Client: The target is a bacterial MSMEG_0570 family nitrogen starvation response protein: MPETNFQIQWPDGDQELCYSPSLVVKKYFNADQDYSLSEFVALSRTALQDGSDRVKAQFGFPCSKALGQLKIIEDKAKKYSNLSDPKVRLLKFIDVQPTE

The starting nanobody, numbered sequentially along its chain, is: QVQLVESGGGLVQAGASLRLSCAASGSIFSFGNYTIGWYRQAPGKQRELVAAIIESSSYINYADSVKGRFTISRDRAKNMVYLQMNSLKPEDTAVYYCNFDKEDPYEYHDSWGQGTQVTVSS

Backbone model:
Amino acid sequence: MPETNFQIQWPDGDQELCYSPSLVVKKYFNADQDYSLSEFVALSRTALQDGSDRVKAQFGFPCSKALGQLKIIEDKAKKYSNLSDPKVRLLKFIDVQPTE
Amino acid sequence: QVQLVESGGGLVQAGASLRLSCAASGSIFSFGNYTIGWYRQAPGKQRELVAAIIESSSYINYADSVKGRFTISRDRAKNMVYLQMNSLKPEDTAVYYCNFDKEDPYEYHDSWGQGTQVTVSS
Repeated sequence: MPETNFQIQWPDGDQELCYSPSLVVKKYFNADQDYSLSEFVALSRTALQDGSDRVKAQFGFPCSKALGQLKIIEDKAKKYSNLSDPKVRLLKFIDVQPTE
Repeated sequence: QVQLVESGGGLVQAGASLRLSCAASGSIFSFGNYTIGWYRQAPGKQRELVAAIIESSSYINYADSVKGRFTISRDRAKNMVYLQMNSLKPEDTAVYYCNFDKEDPYEYHDSWGQGTQVTVSS
């Protein structure tokens, strides 16, 4: 099951490389697009839970790395909760191990 | 392997509507973790997601540029997926592709149609 990463920019310009255990995250987000903080967190929860459920279906256990990534996103989002209309930008997807 | 065939594209004036159809060979809706949707690619640009139905989460995603104007739907009995495109703009001009993804414990499928051209004149 192919993994991917999504690189984001937080409202203060800080960038983070987020993990996904499944390419399904590409169906929830568009690259080079801004999201409100609340929308980004909600979509991340849905997408990473979906990815974890897909891992569970294949291997019998949830993906702790995916759920850990969600926790990191949720905790870091609290830093920006007092801003007026904070935005998170999805910069790009970075696939794991391109063939070369 | 699932084959996908798009239809319904054409040349229209700004403000018009079009309905794209995607016919699938074989049953795509009997599988569990599938995603089906529409992408588009304008000349010199990368392919971008337009709309997707993500069955595993029951979520329907739309690109911001089409929200409120486009609606994705499906007919499980006919193995059909549709994209209703209202209030078309010149920037919607692109080749539109139907896509099907499925992940199973032992199988992965990623299928694309050949594309259908949509051209919106001002």

Consultant: All structures and binding outcomes here are computed, and none is measured.

Client: Tell me if S57R in the nanobody compromises binding.

Consultant: Yes, predicted binding falls. The small serine in CDR2 hydrogen bonds to the target's Y28, and the arginine variant has no reliable pose. A long, charged side chain may not fit there.

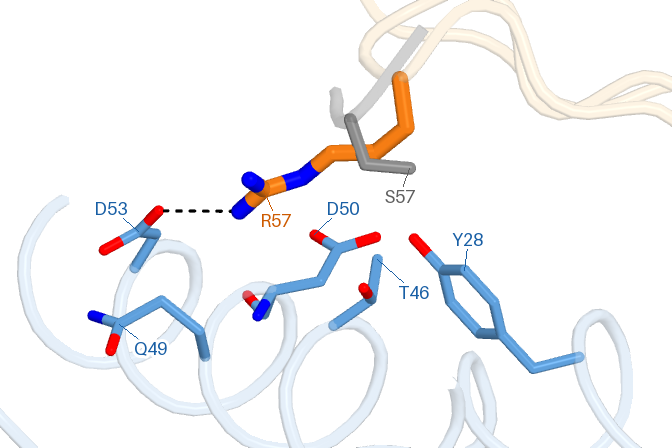
S57R near target Y28, T46 and D50, with the old side chain gray, the new one orange and target residues blue. Each close-up shows one of several predicted models, with close polar atoms joined by dashes; a bond that most other predictions lack is treated as absent in the text.

Client: How would you classify N99F: increased, decreased or unchanged binding?

Consultant: Sharply decreased, in the prediction. N99 in CDR3 hydrogen bonds to the target's K27. Phenylalanine adds bulk and cannot accept that bond, which may explain why no convincing complex emerges.

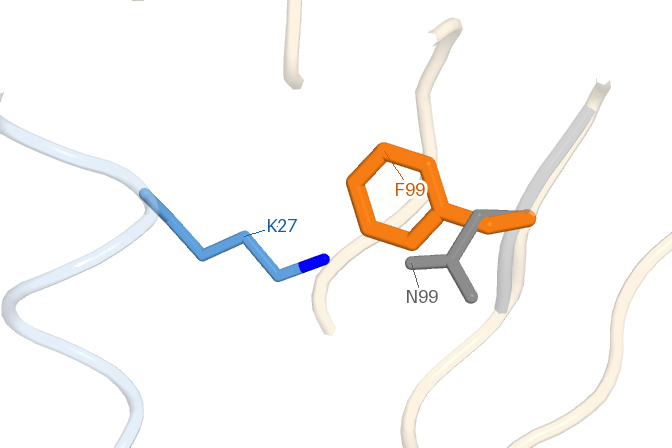
N99F overlaid beside target K27.

Client: Should I prioritize Y34M?

Consultant: Yes, predicted binding rises greatly, making this the best design so far. Neither residue at this CDR1 position touches the target steadily, so the effect is probably indirect. Elsewhere, the backbone of binder N33 gains a hydrogen bond to target R54, and binder Y108 meets target P2.

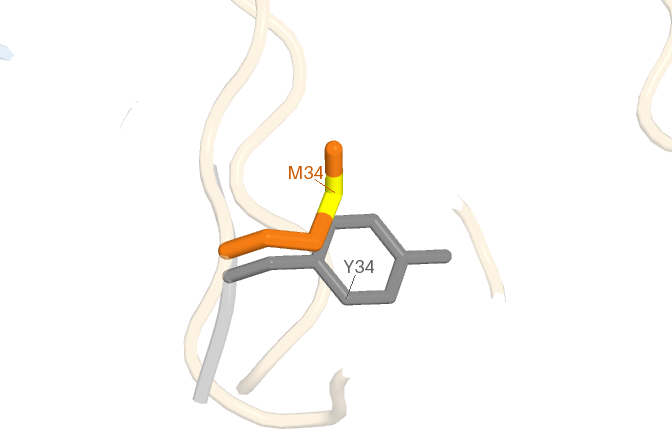
Y34M, with no target residue close enough to draw.

Client: With M34 carried forward, does N33Y gain or lose affinity?

Consultant: It loses predicted affinity. The CDR1 backbone bond to target R54 disappears, and the nanobody docks differently, with the tyrosine against target M1, P2 and Q58 and bonded to M1's backbone. Those contacts apparently don't repay the change.

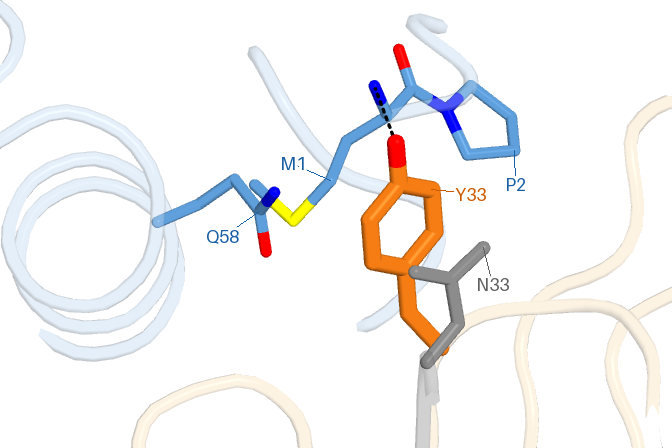
N33Y overlaid near target M1, P2 and Q58.

Client: Do S56K and Y59F together reduce affinity?

Consultant: Yes, modelled affinity drops steeply. In CDR2, S56 hydrogen bonds to target D50 and R54, while lysine finds no steady partner. Y59 rests on target Y28 and L43, whereas phenylalanine lies against E39 and L43 in a shifted pose. Either mutation could be responsible.

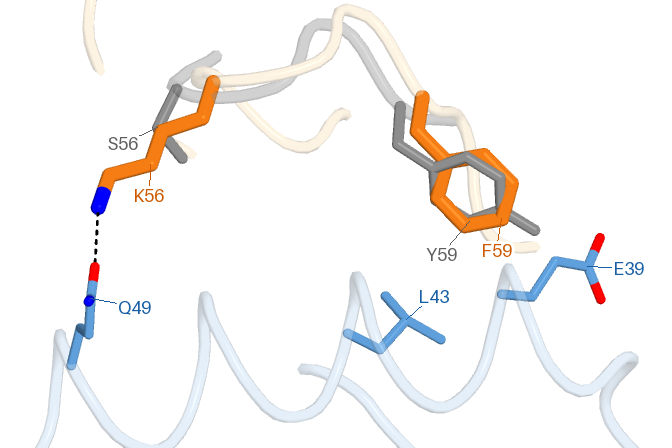
S56K and Y59F overlaid near target E39, L43 and Q49.

Client: Tell me whether E103H compromises binding.

Consultant: Yes, severely, according to the prediction. E103 in CDR3 forms a salt bridge with target R54, hydrogen bonds to S22 and touches M1. Histidine lacks the negative charge, a plausible reason the variant has no dependable pose.

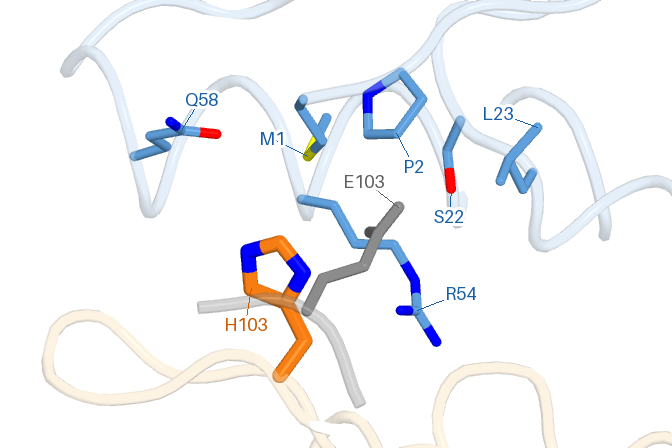
E103H overlaid near target M1, S22 and R54.

Client: How do you classify the effect of Y59I?

Consultant: A large predicted decrease. Isoleucine loses the tyrosine's packing against target Y28 and L43 and only grazes E39 and A42. The pose shifts, bringing binder D101 near the like charge of target D50. A short, branched side chain seems a poor substitute for the broad ring.

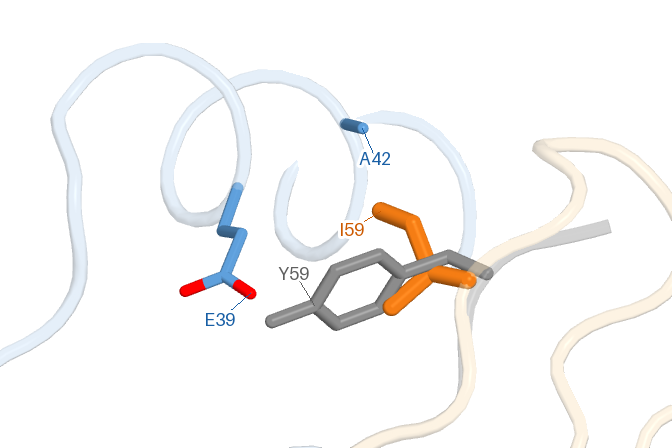
Y59I overlaid near target E39 and A42.

Client: Should I prioritize N33Q with E103Y?

Consultant: No, computed binding falls a long way. Q33 keeps the backbone bond to target R54. Y103 bonds to R54's backbone and touches A57, but gives up the salt bridge and the S22 bond. I suspect the lost charge, as with histidine, though the pair leaves that uncertain.

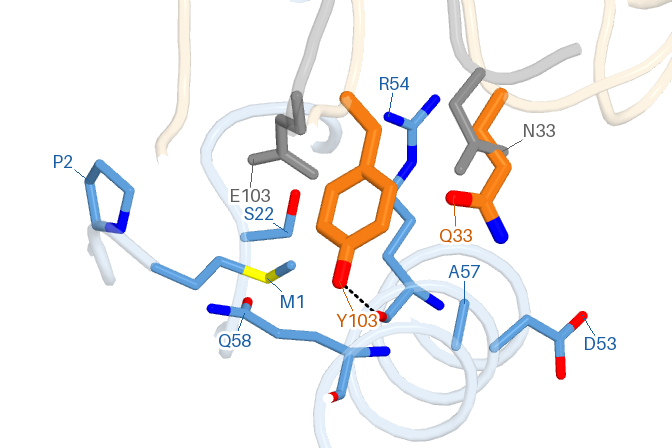
N33Q and E103Y near target S22, R54 and A57.

Client: Explain whether Y59M gains or loses affinity.

Consultant: It loses much of its predicted affinity. Methionine reaches target L43 but not Y28, and in the shifted pose binder T35 and L49 leave target K27. Hydrophobic character alone appears insufficient here.

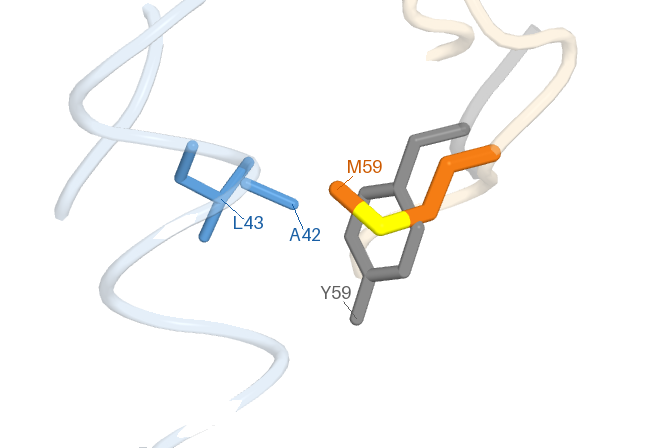
Y59M overlaid near target A42 and L43.

Client: Does A52W reduce affinity?

Consultant: Yes, heavily, as modelled. This CDR2 alanine just brushes target K27, while tryptophan lies against D53 and R54 in a different docking arrangement. The original arrangement probably has no room for it.

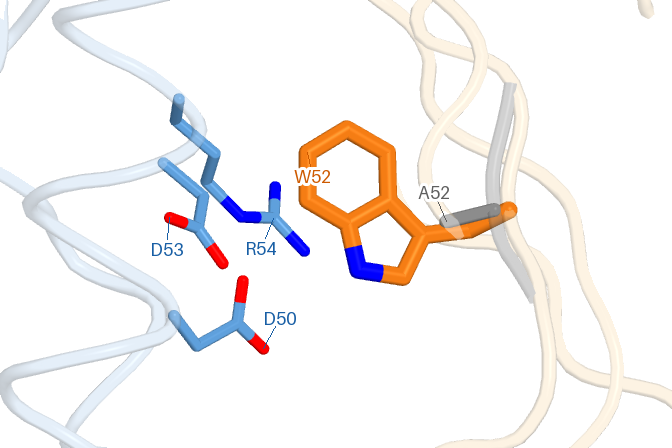
A52W overlaid near target D50, D53 and R54.

Client: Tell me if N33Y combined with D101E compromises binding.

Consultant: It doesn't; predicted binding strengthens, and this becomes the best design so far. Y33 trades the backbone bond for packing against target R54 and A57, and E101 in CDR3 keeps the salt bridge to K27. Since N33Y alone fares worse, the longer glutamate may let the tyrosine settle here, but D101E is not tested alone.

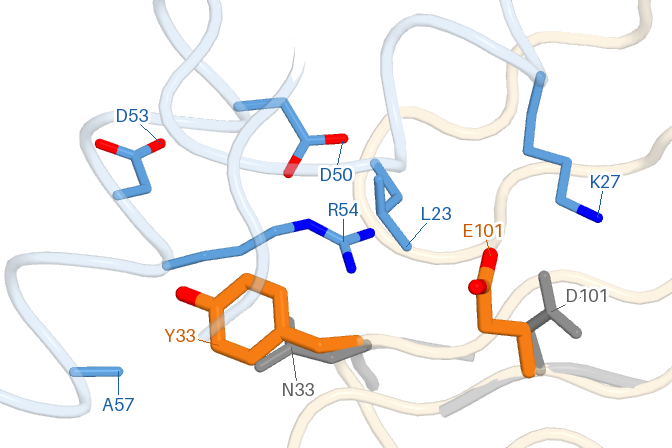
N33Y and D101E near target K27, R54 and A57.

Client: Keeping that pair, how would you classify N61W?

Consultant: Predicted binding is greatly decreased. N61 in CDR2 hydrogen bonds to target N30 and the backbone of K27 and Y28. Tryptophan yields no trustworthy pose, probably because its bulky ring cannot reproduce those close polar contacts.

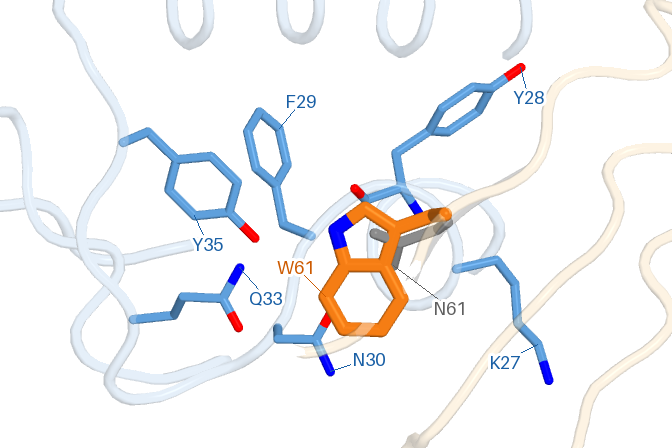
N61W overlaid near target K27, Y28 and N30.

Client: Should I prioritize G32R?

Consultant: Yes, binding is expected to rise, so it joins the best design so far. Neither glycine nor arginine at this CDR1 position makes steady contact with the target, and the contacts don't explain the gain.

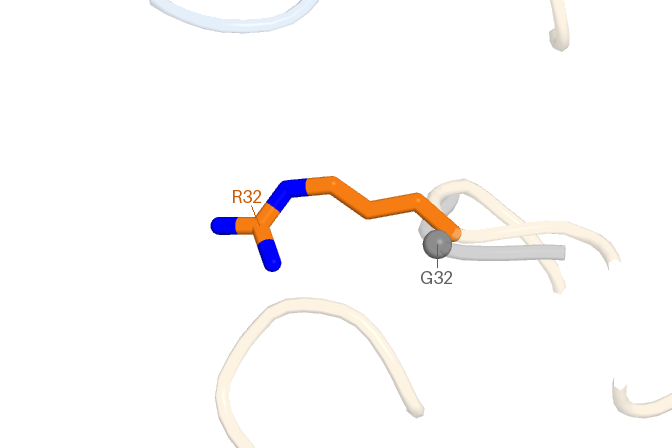
G32R, with no target residue within drawing range.

Client: With R32 in place, does Y33R gain or lose affinity?

Consultant: It loses affinity in the model. Arginine still touches target R54 and adds a backbone bond to it, but lets go of A57, and contacts around target K27 rearrange. A positive charge beside R54 may suit this patch less than an aromatic ring.

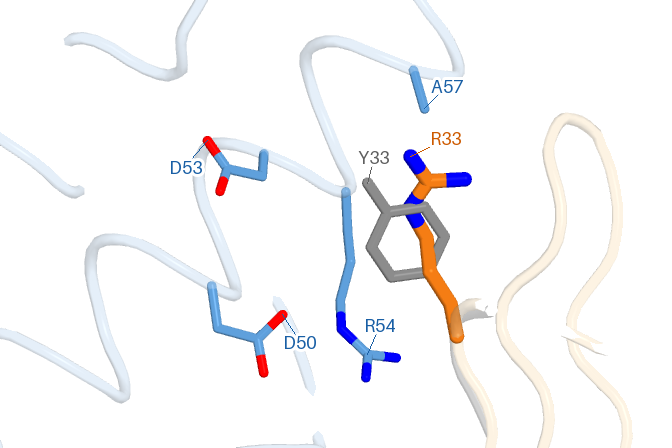
Y33R near target D53, R54 and A57.

Client: Do S57I and Y108S together reduce affinity?

Consultant: Yes, the predicted drop is large, with no credible pose. Isoleucine cannot make S57's hydrogen bond to target Y28, and serine removes the CDR3 ring that covers target P2 and L23. Their separate costs are unknown.

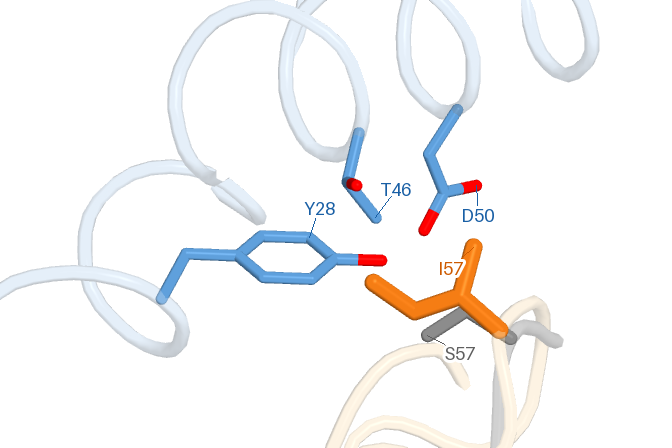
S57I, from the pair with Y108S, overlaid near target Y28, T46 and D50.

Client: Tell me if S56P with E101D compromises binding.

Consultant: Yes, computed binding weakens. Proline has no hydroxyl and loses the bonds to target D50 and R54. The shorter aspartate keeps the salt bridge to K27 but no longer packs against it. Either loss could contribute.

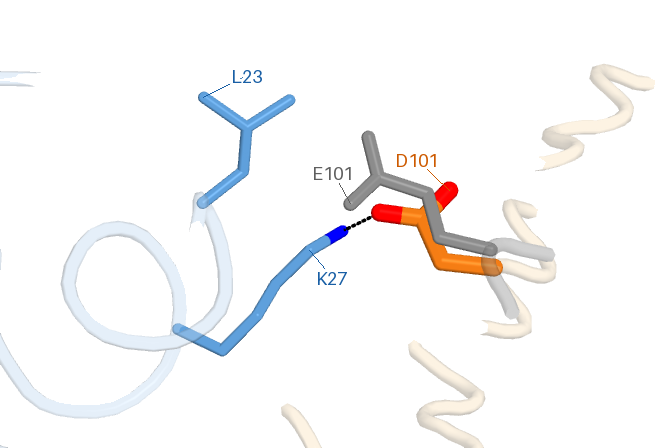
E101D, from the pair with S56P, near target L23 and K27.

Client: Classify the effect of Y59V with E101W.

Consultant: Decreased, by prediction. Valine touches target Y28 but not L43. Tryptophan spreads over target L23, V24 and K27 at the expense of the salt bridge, while binder Y108 loses P2 and L23. The new packing apparently falls short, though neither mutation can be singled out.

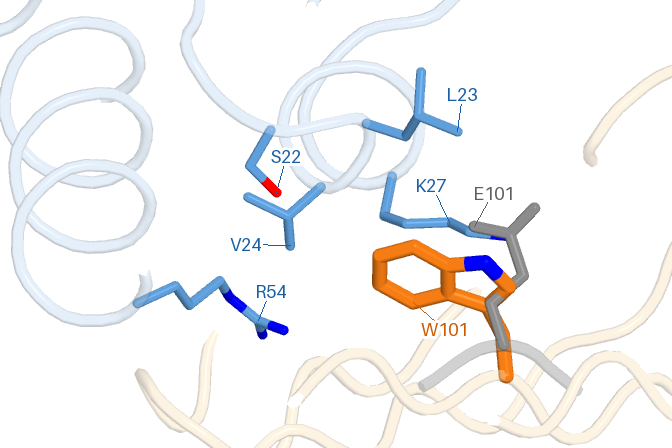
E101W, from the pair with Y59V, near target L23, V24 and K27.

Client: Should I prioritize Y106N?

Consultant: There is no particular reason to; predicted binding is about the same, so Y106 stays. Asparagine at this CDR3 position rests against target Q58 as tyrosine does, suggesting that the ring is dispensable.

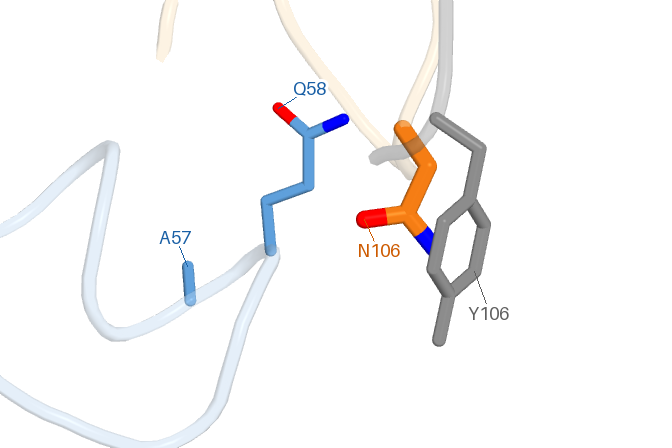
Y106N near target A57 and Q58.

Client: Explain whether Y106S gains or loses affinity.

Consultant: It loses a great deal of predicted affinity. Serine leaves target Q58 and only skims L23. Binder D104 picks up target M1, S22 and R54, while binder T35 and L49 come off K27. Unlike asparagine, serine may be too short to hold the loop against Q58.

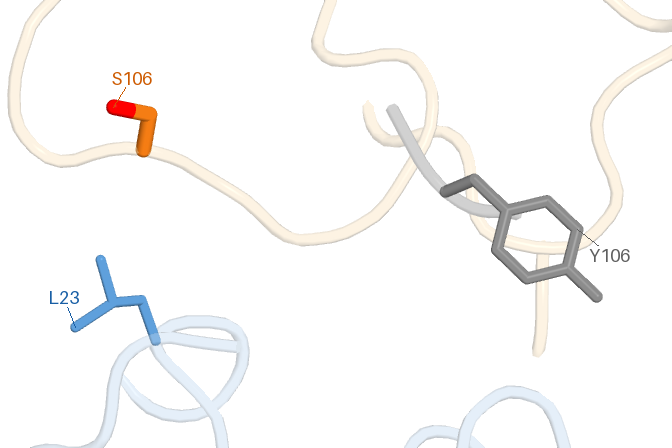
Y106S overlaid near target L23.

Client: Which design comes out best overall?

Consultant: The one carrying G32R, N33Y, Y34M and D101E, which has a confidently modelled interface and is predicted to bind far better than the start: QVQLVESGGGLVQAGASLRLSCAASGSIFSFRYMTIGWYRQAPGKQRELVAAIIESSSYINYADSVKGRFTISRDRAKNMVYLQMNSLKPEDTAVYYCNFEKEDPYEYHDSWGQGTQVTVSS

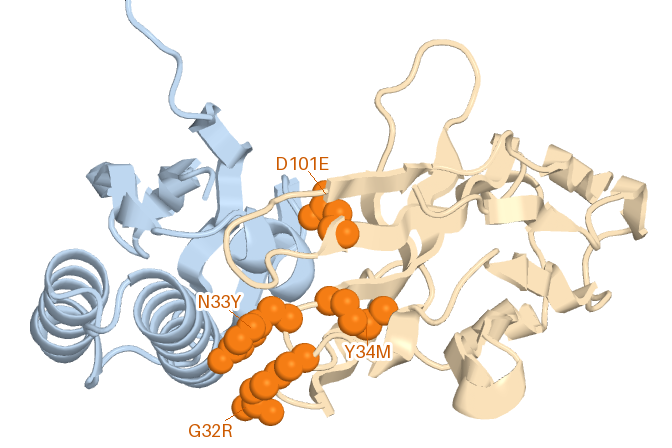
The final complex, with the target pale blue, the nanobody pale orange and the side chains that differ from the start as orange spheres.

Client: What does this target want from a binder?

Consultant: The predictions favor surrounding the target's K27 with an acid at binder position 101, hydrogen bonds from Y39 and N99, and packing from T35, L49 and I54. At the target's R54 they favor a second acid, E103, and the small hydroxyl of S56, which also reaches D50. The target's Y28 suits a small polar residue at 57 and tyrosine at 59, which also covers L43, while N61 bonds to the neighboring backbone and N30.

Toward the edges, they favor Y33 against target R54 and A57 when paired with E101, Y108 against P2 and L23, and tyrosine or asparagine at 106 against Q58. M34 and R32 help without steady contact. They disfavor bulky replacements at binder positions 52, 57, 61 and 99, losing the charge at 103, aliphatic side chains at 59, arginine at 33 and serine at 106.